Q: What is the target, and where does the binder sit?

A: It is an ABM domain-containing protein from Pleosporales. An antibody Fv covers a helical surface and its neighbouring loops. All structures and binding effects here are predicted by computation, and none is measured.

Q: Here is the target: MTYTGPSISLHVHITIDPSNVEKFLEALKPGYEGVIAEPENTYFEVFHNPENPGEFKFVENWNGTKEWFMNVQMKKPYYEPYLAITEPMFIKERTFEIWGRMPGKEWVSVKETN

And the starting Fv: VH: EVQLVESGGGLVQPGGSLRLSCAASGYRFSLSAIHWVRQAPGKGLEWIGGILLFDGETIFSPKFKGRFTISADTSKNTAYLQMNSLRAEDTAVYYCARSVHFPAMYYWGQGTLVTVSS VL: DIQMTQSPSSLSASVGDRVTITCRASSSDSDLVVHWYQQKPGKAPKLLIYSNDYLESGVPSRFSGSRSGTDFTLTISSLQPEDFATYYCQQFDVETDVVTFGQGTKVEIK

The predicted pose of the binder on its target:
């Protein structure tokens, strides 16, 4: 069944002290596993900045509205341990943006690579 | 470091009104909520309501809806509890508390005493 | 909305005892979690355990939490003199966004 409703992309920017990178990824893992198990999650990738070791970006695509994400998805209990453990590590305020994905497949290209 | 300081408590007569403030300092998380929790002398904790800092949406315990309102001024990092039609049973220490995301309250203020007495 | 019944209302124990405090929820929702707070006289509450069994930073490992069905438990494996306090459970109802505290358990050292 093809999803035809609204779809969003969540972009999260995080900056932590580089000394905490290993602990940060360890704390992220259970939340990541919870997120990728959700049928509404269609993409999740963690990026790092090679020139700034404590800097990360998440890109997450979700089949849903911004309102659904904030009122339903963000209430999942597996977020709490991740947020509680990692919030003290932040040296800048975390930011995130929500973008609407373009409808259809005209402006998306995905190839099986690495 | 996150700090919360309540103010605005004091003595008020039954039927009166009072506005409490919760001044926050330190790191802000955009998904945070500010909660108001009270504790009557010798009694347990009682949640009044909260406000989501992302969109200003307020949520109340059914017991307090109608008499109390919660608001925030993000430019001053301050949340407010407006209490109207006060009764003797509203005498309590009033705390503000902050969650990172909804459920757990990681940070608490010291409390401010409200006494409703003639 | 979800009711929380906390027991016992008070207890007395000796240093070194194992102490167990229980909150029972009226809901069997598998996603329900409980948080635990300690409050000493004249002080604000302090978070001990969040999401059933995660220890907050700086909390001694003698504190632990668990869930079995609708029962949520705080355990102090070996009571210390500084553990004299009142303990509260707290839940959050994701359907109504309403927070509820248990009635509290006062722990007294014999």
């Amino acid at each position: 069944m093809t999803y035809t409703g609204p779809s969003i992309s969540l972009h999260v920017h995080i900056t932590i002290d580089p000394s905490n990178v290993e602990k940060f990824l360890e704390a992220l893992k259970p939340g990541y596993e919870g997120v990728i198990a959700e049928p509404e999650n269609t993409y999740f990738e963690v990026f790092h900045n090679p020139e700034n070791p404590g800097e990360f970006k998440f890109v997450e695509n979700w089949n849903g509205t911004k309102e659904w994400f904030m009122n339903v998805q963000m209430k999942k209990p597996y977020y709490e341990p991740y947020l509680a453990i990692t919030e003290p590590m932040f040296i800048k305020e975390r930011t995130f943006e929500i973008w609407g994905r373009m409808p259809g497949k005209e402006w998306v290209s995905v190839k099986e690579t690495n | 470091e996150v700090q919360l300081v309540e103010s605005g408590g004091g003595l008020v007569q039954p039927g009166g009104s009072l506005r409490l403030s919760c001044a926050a300092s330190g790191y802000r998380f955009s998904l945070s909520a500010i909660h108001w929790v009270r504790q009557a002398p010798g009694k347990g904790l009682e949640w009044i309501g909260g406000i989501l800092l992302f969109d200003g949406e307020t949520i109340f315990s059914p017991k307090f809806k109608g008499r109390f309102t919660i608001s925030a001024d993000t430019s001053k990092n301050t949340a407010y509890l407006q209490m109207n039609s006060l009764r003797a049973e509203d005498t309590a220490v009033y705390y503000c508390a902050r969650s990172v995301h909804f459920p757990a309250m990681y940070y608490w203020g010291q409390g401010t005493l409200v006494t409703v007495s003639s | 909305d979800i009711q929380m019944t906390q027991s016992p209302s008070s207890l007395s124990a000796s240093v070194g005892d194992r102490v167990t405090i229980t909150c029972r929820a009226s809901s069997s929702d598998s996603d329900l979690v409980v948080h635990w707070y300690q409050q000493k006289p004249g002080k604000a509450p302090k978070l001990l355990i969040y999401s059933n069994d995660y220890l907050e930073s700086g909390v001694p490992s003698r504190f632990s939490g668990s869930r079995s069905g609708t029962d949520f438990t705080l355990t102090i494996s070996s009571l210390q003199p500084e553990d004299f306090a009142t303990y509260y459970c707290q839940q959050f109802d994701v359907e109504t966004d309403v927070v509820t505290f248990g009635q509290g358990t006062k722990v007294e050292i014999k």

How are residues named?

A: Numbering is sequential along each chain. Binder residues carry VH or VL, and unlabelled ones belong to the target.

Q: What does VH F102->L do?

A: Computed binding goes up, making this the current lead. In CDR-H3, phenylalanine only grazes K75, whereas leucine rests against K75 and E80 and hydrogen-bonds to E80 through its backbone. The smaller side chain probably fits more closely. VH R98 also gains a salt bridge with E87, while VH F29 leaves L83 and R94.

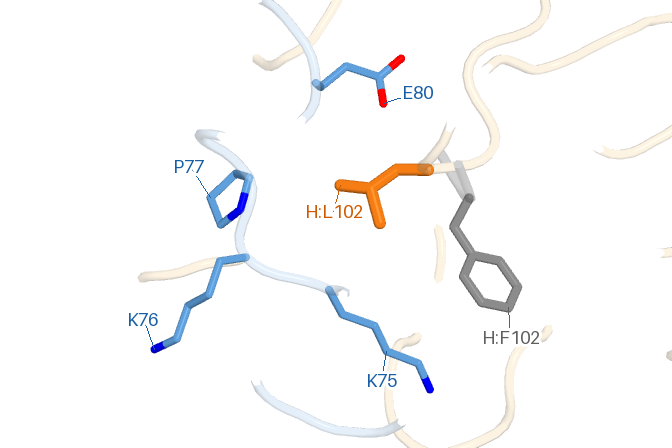
VH F102->L, old side chain gray and new orange, with target K75, K76, P77 and E80 in blue. The close-ups each come from a single predicted structure, whose polar contacts are dashed; the text goes by what most predictions agree on, which may be fewer bonds.

Q: And VL E95->T?

A: Computed binding stays about level, so the edit is not kept. Neither residue at this CDR-L3 position steadily touches the target.

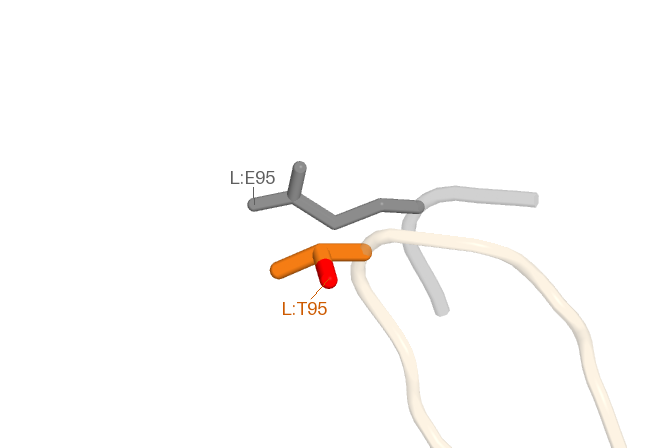
VL E95->T, with no target residue near enough to draw.

Q: What about VH L31->F / VH H101->W / VH Y107->K?

A: Computed binding goes down sharply, and the complex cannot be modelled reliably. In the current lead, VH H101 hydrogen-bonds to the M74 backbone and nestles against M74, Y79 and L83. VH L31 skims M74 and R94, and VH Y107 has no steady partner. Tryptophan may crowd the histidine's niche, but this step cannot separate the edits.

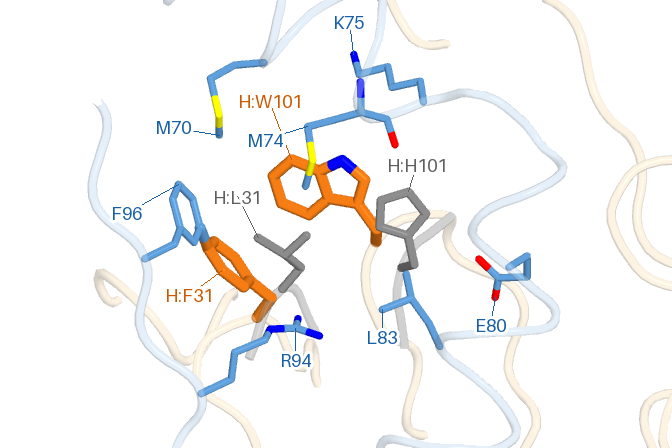
VH H101->W / VH L31->F near target M74, L83, R94 and F96.

Q: How does VL V94->Y fare?

A: Computed binding goes down. The CDR-L3 valine lies against K75 and makes a backbone hydrogen bond to it. Tyrosine may be too bulky, though its placement is uncertain.

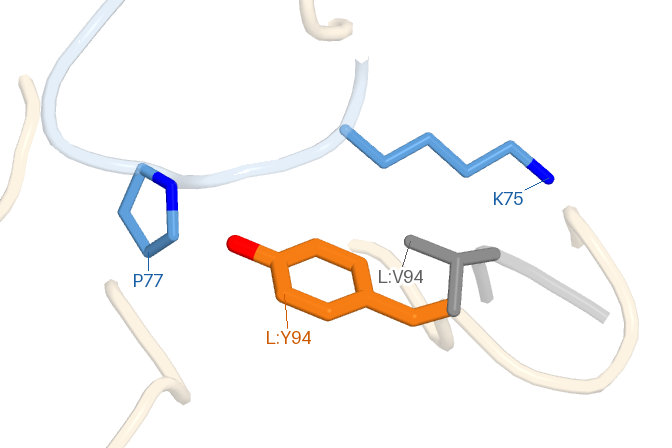
VL V94->Y beside target K75 and P77.

Q: What happens with VL Y50->H?

A: There is little change in computed binding, and the current lead stands. This framework tyrosine touches E80, P81 and A84, while histidine keeps only P81. A ring against that proline may be enough.

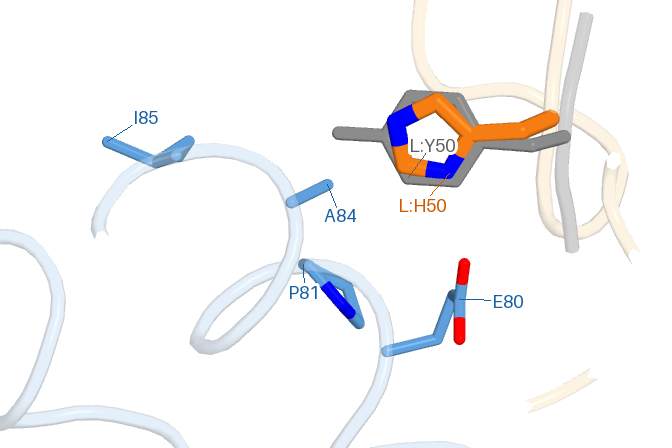
VL Y50->H with target E80, P81, A84 and I85.

Q: And VL Y50->R?

A: Computed binding goes far down, with no dependable arrangement of the complex. A flexible, charged chain presumably cannot replace the flat ring against the helix.

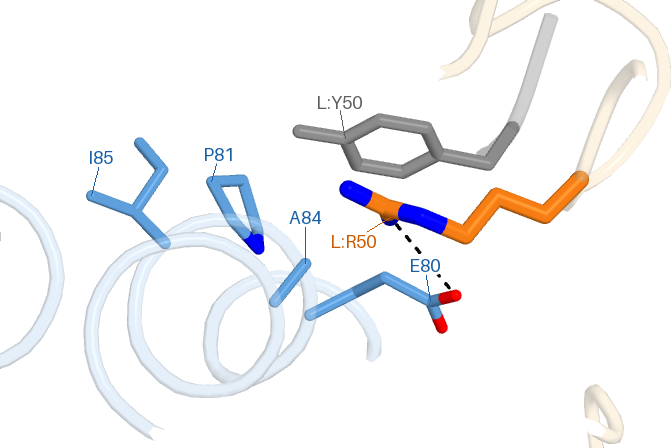
VL Y50->R facing target E80, P81, A84 and I85.

Q: What comes of VH S32->K / VH L102->N / VL D31->I?

A: Together they send computed binding steeply down, and the new contacts are unclear. The step puts at risk the hold of VH L102 on K75 and E80, and of VL D31 on P77. VH S32 has no stable contact to lose. No single edit can be blamed.

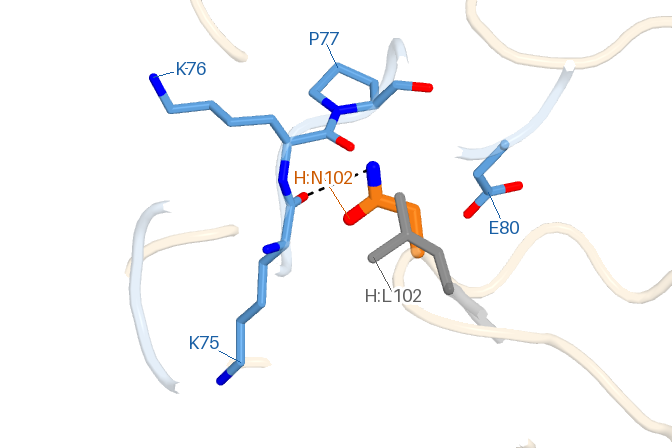
VH L102->N among target K75, K76, P77 and E80.

Q: What about VH L31->Q / VH V100->I / VL D31->E?

A: Computed binding goes up greatly, and all three enter the current lead. In CDR-H1, VH Q31 meets F96, where leucine only brushes M74 and R94. VH I100 keeps the valine's contacts with L83 and E87. In CDR-L1, VL E31 retains P77 and, plausibly through its extra length, forms a salt bridge with K76, despite nearing the like-charged E38. This step alone cannot divide the credit.

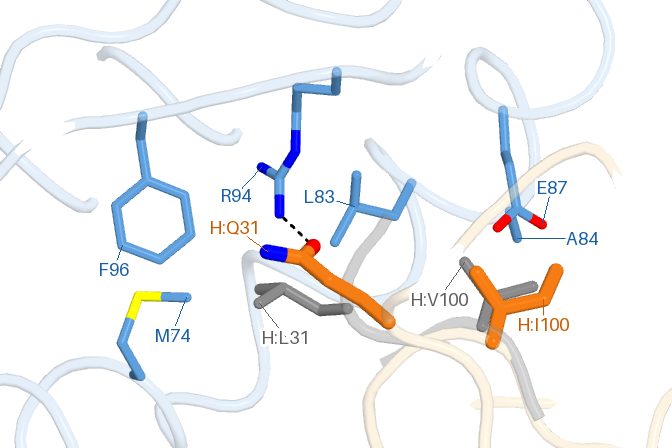
VH V100->I / VH L31->Q near target M74, L83, E87, R94 and F96.

Q: What does VL Y50->T do?

A: Computed binding goes down a long way, leaving no trustworthy geometry. Threonine is probably too short to cover P81 and A84 as tyrosine does. Taken with histidine and arginine, this suggests a need for an aromatic ring.

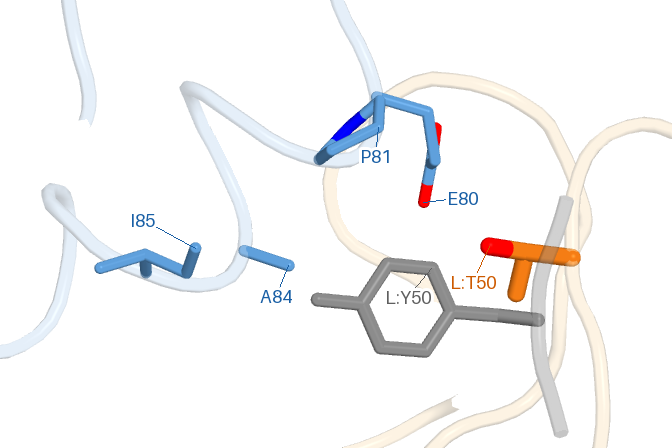
VL Y50->T beside target E80, P81, A84 and I85.

Q: And VH Q31->L?

A: The reversal takes computed binding sharply down. Contact with F96 gives way to a faint touch on R94, and VH S30 loses its hydrogen bond to E93. Glutamine therefore matters in its own right, perhaps because a polar residue helps seat this loop.

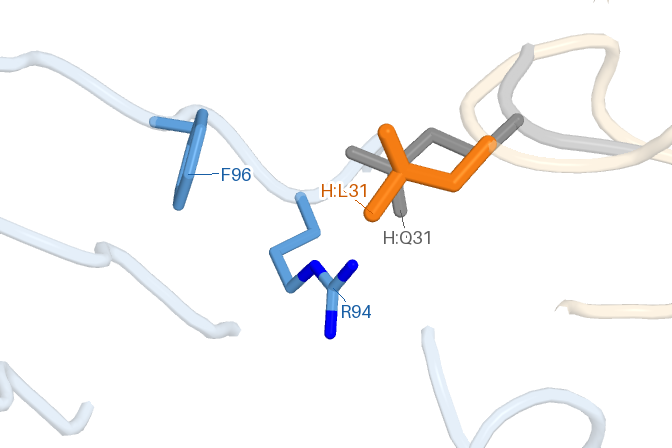
VH Q31->L with target R94 and F96.

Q: How about VL D97->W?

A: Computed binding goes down heavily. The CDR-L3 aspartate forms a salt bridge with K75, whereas tryptophan merely leans on it, so bulk seems a poor substitute for charge. The links from VH S30 to E93, VH I100 to L83 and VH L102 to K75 also disappear.

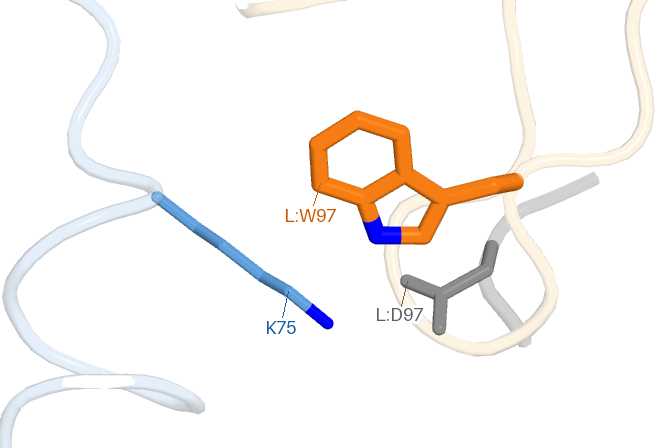
VL D97->W next to target K75.

Q: What follows from VH I100->T?

A: Down goes computed binding, by a wide margin. Threonine keeps L83 but loses E87. VH F29 also leaves E87, and VH L102 loses its backbone bond to E80, although VH R28 reaches P88 and VH F54 reaches F96. A smaller, polar side chain may support CDR-H3 less well.

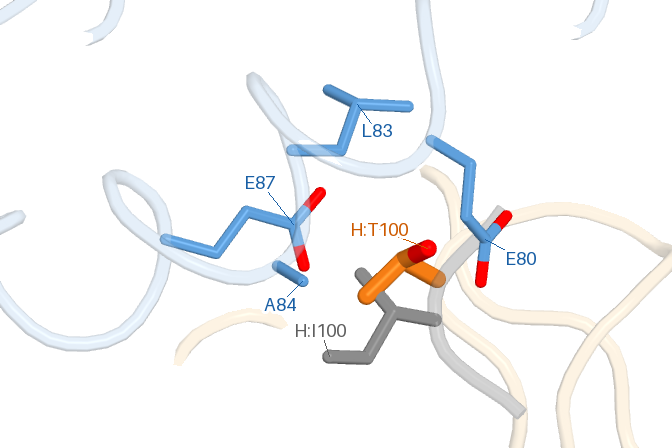
VH I100->T near target E80, L83, A84 and E87.

Q: And VH Y106->M?

A: Computed binding goes down steeply. This CDR-H3 tyrosine touches E80 and A84 and hydrogen-bonds to E80. Methionine keeps only A84, and the bond from VH S30 to E93 is lost too. The missing hydroxyl and ring likely outweigh new contacts from VH L102 to P77 and VL Y50 to E80.

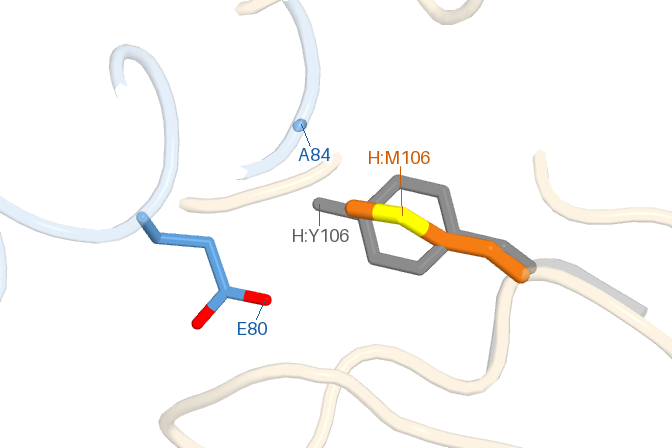
VH Y106->M beside target E80 and A84.

Q: What does VH A104->V do?

A: Computed binding goes up, and valine joins the current lead. Alanine hardly reaches E80, while valine sits against it, probably filling a small gap under CDR-H3. VH R28 also gains contact with K92 and hydrogen bonds to the F90 and I91 backbones, as VH F29 lets go of E87 and F90.

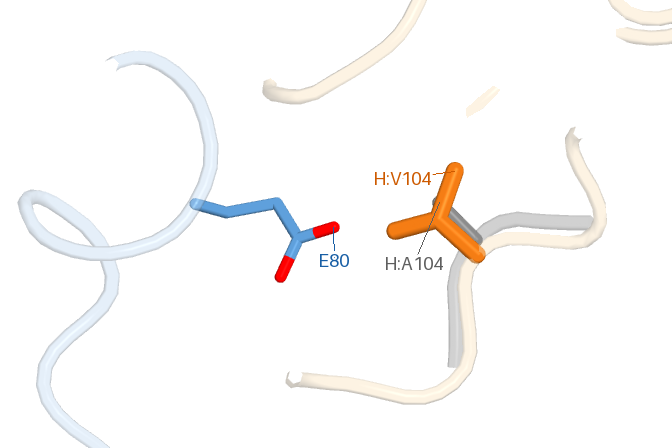
VH A104->V next to target E80.

Q: How does VL S51->P fare?

A: It drives computed binding far down. Proline contacts P77 and P81, where serine only skims E80 and P81, so the local contacts do not explain the loss. Its rigid ring might distort CDR-L2. Farther away, VH R28 loses K92 and E93, and VH Q31 loses E93.

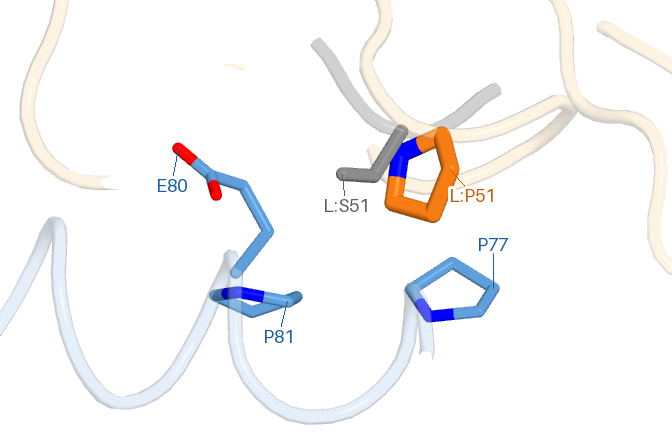
VL S51->P with target P77, E80 and P81.

Q: And VH L102->R?

A: Computed binding goes down greatly. Arginine keeps the backbone bond to E80 but trades the leucine's fit against K75 and E80 for P77, and VH I100 loses L83. A long, positive chain may be unwelcome beside K75 and K76.

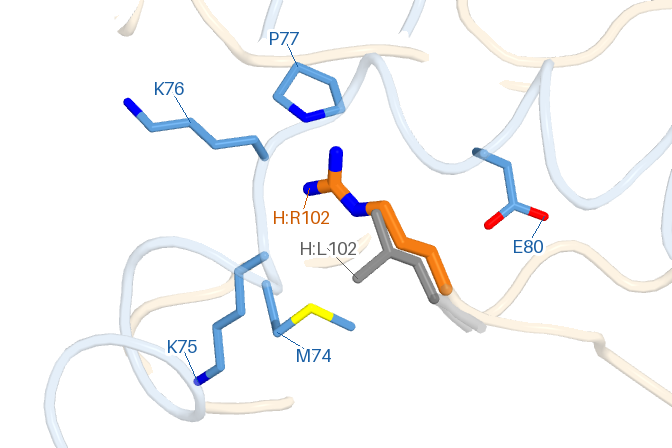
VH L102->R among target M74, K75, K76, P77 and E80.

Q: What about VH Q31->R?

A: Computed binding goes up, giving a new current lead. Glutamine touches E93 and hydrogen-bonds to the R94 backbone, whereas arginine bonds to E93 through its own backbone. Positive charge may suit this acidic neighbour, though no salt bridge appears. Elsewhere, VH Y27 gains a hydrogen bond to E87 and VH F29 meets E87 and K92, while VH R28 leaves K92 and E93 and VH R98 loses its bridge to E87.

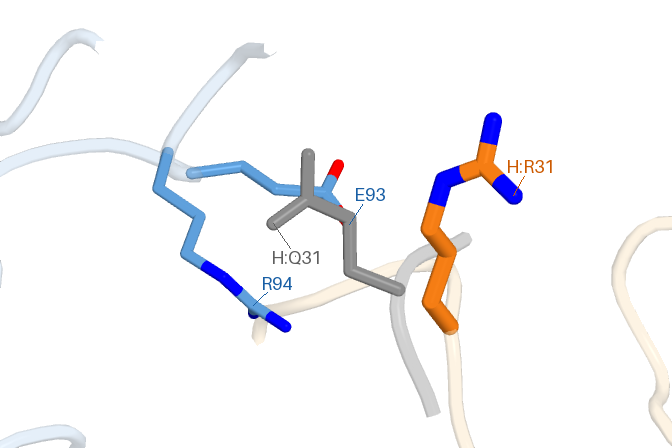
VH Q31->R beside target E93 and R94.

Q: Which design is best overall?

A: The predictions favor this one: VH: EVQLVESGGGLVQPGGSLRLSCAASGYRFSRSAIHWVRQAPGKGLEWIGGILLFDGETIFSPKFKGRFTISADTSKNTAYLQMNSLRAEDTAVYYCARSIHLPVMYYWGQGTLVTVSS VL: DIQMTQSPSSLSASVGDRVTITCRASSSDSELVVHWYQQKPGKAPKLLIYSNDYLESGVPSRFSGSRSGTDFTLTISSLQPEDFATYYCQQFDVETDVVTFGQGTKVEIK

It carries VH L31->R / VH V100->I / VH F102->L / VH A104->V / VL D31->E. Its computed binding is far above the start's, and its interface is confidently modelled.

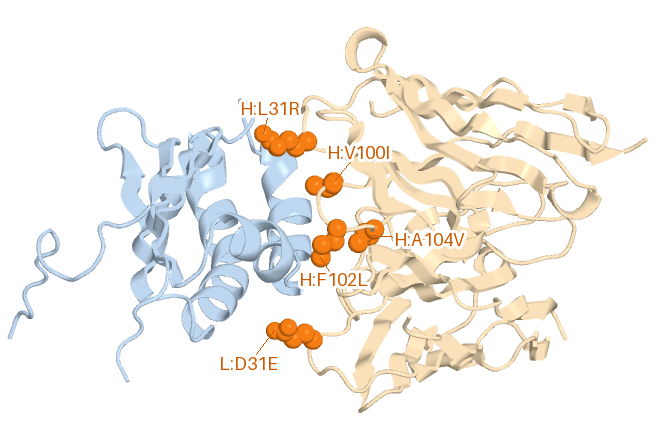
The whole final complex, target pale blue and binder pale orange, with side chains that differ from the start as orange spheres.

Q: What does this target want from a binder?

A: The predictions favor a CDR-H3 fitted closely around E80, with medium-sized aliphatic residues at VH 102 and VH 104 and a hydrogen-bonding tyrosine at VH 106. VH H101 holds M74 and L83. VH 100 prefers isoleucine to threonine, although it is not among the final contacts.

On VL, they favor an aromatic ring at VL 50 against P81 and an acid at VL 97 for K75. Glutamate at VL 31 pairs with K76, though its contribution is never isolated. CDR-H1 runs along E87 to E93 and does better with a long polar residue at VH 31, especially arginine.

For computed binding, the things to avoid are tyrosine, tryptophan or arginine crowded near K75, proline at VL 51, leucine at VH 31, and losing the ring at VL 50 or VH 106.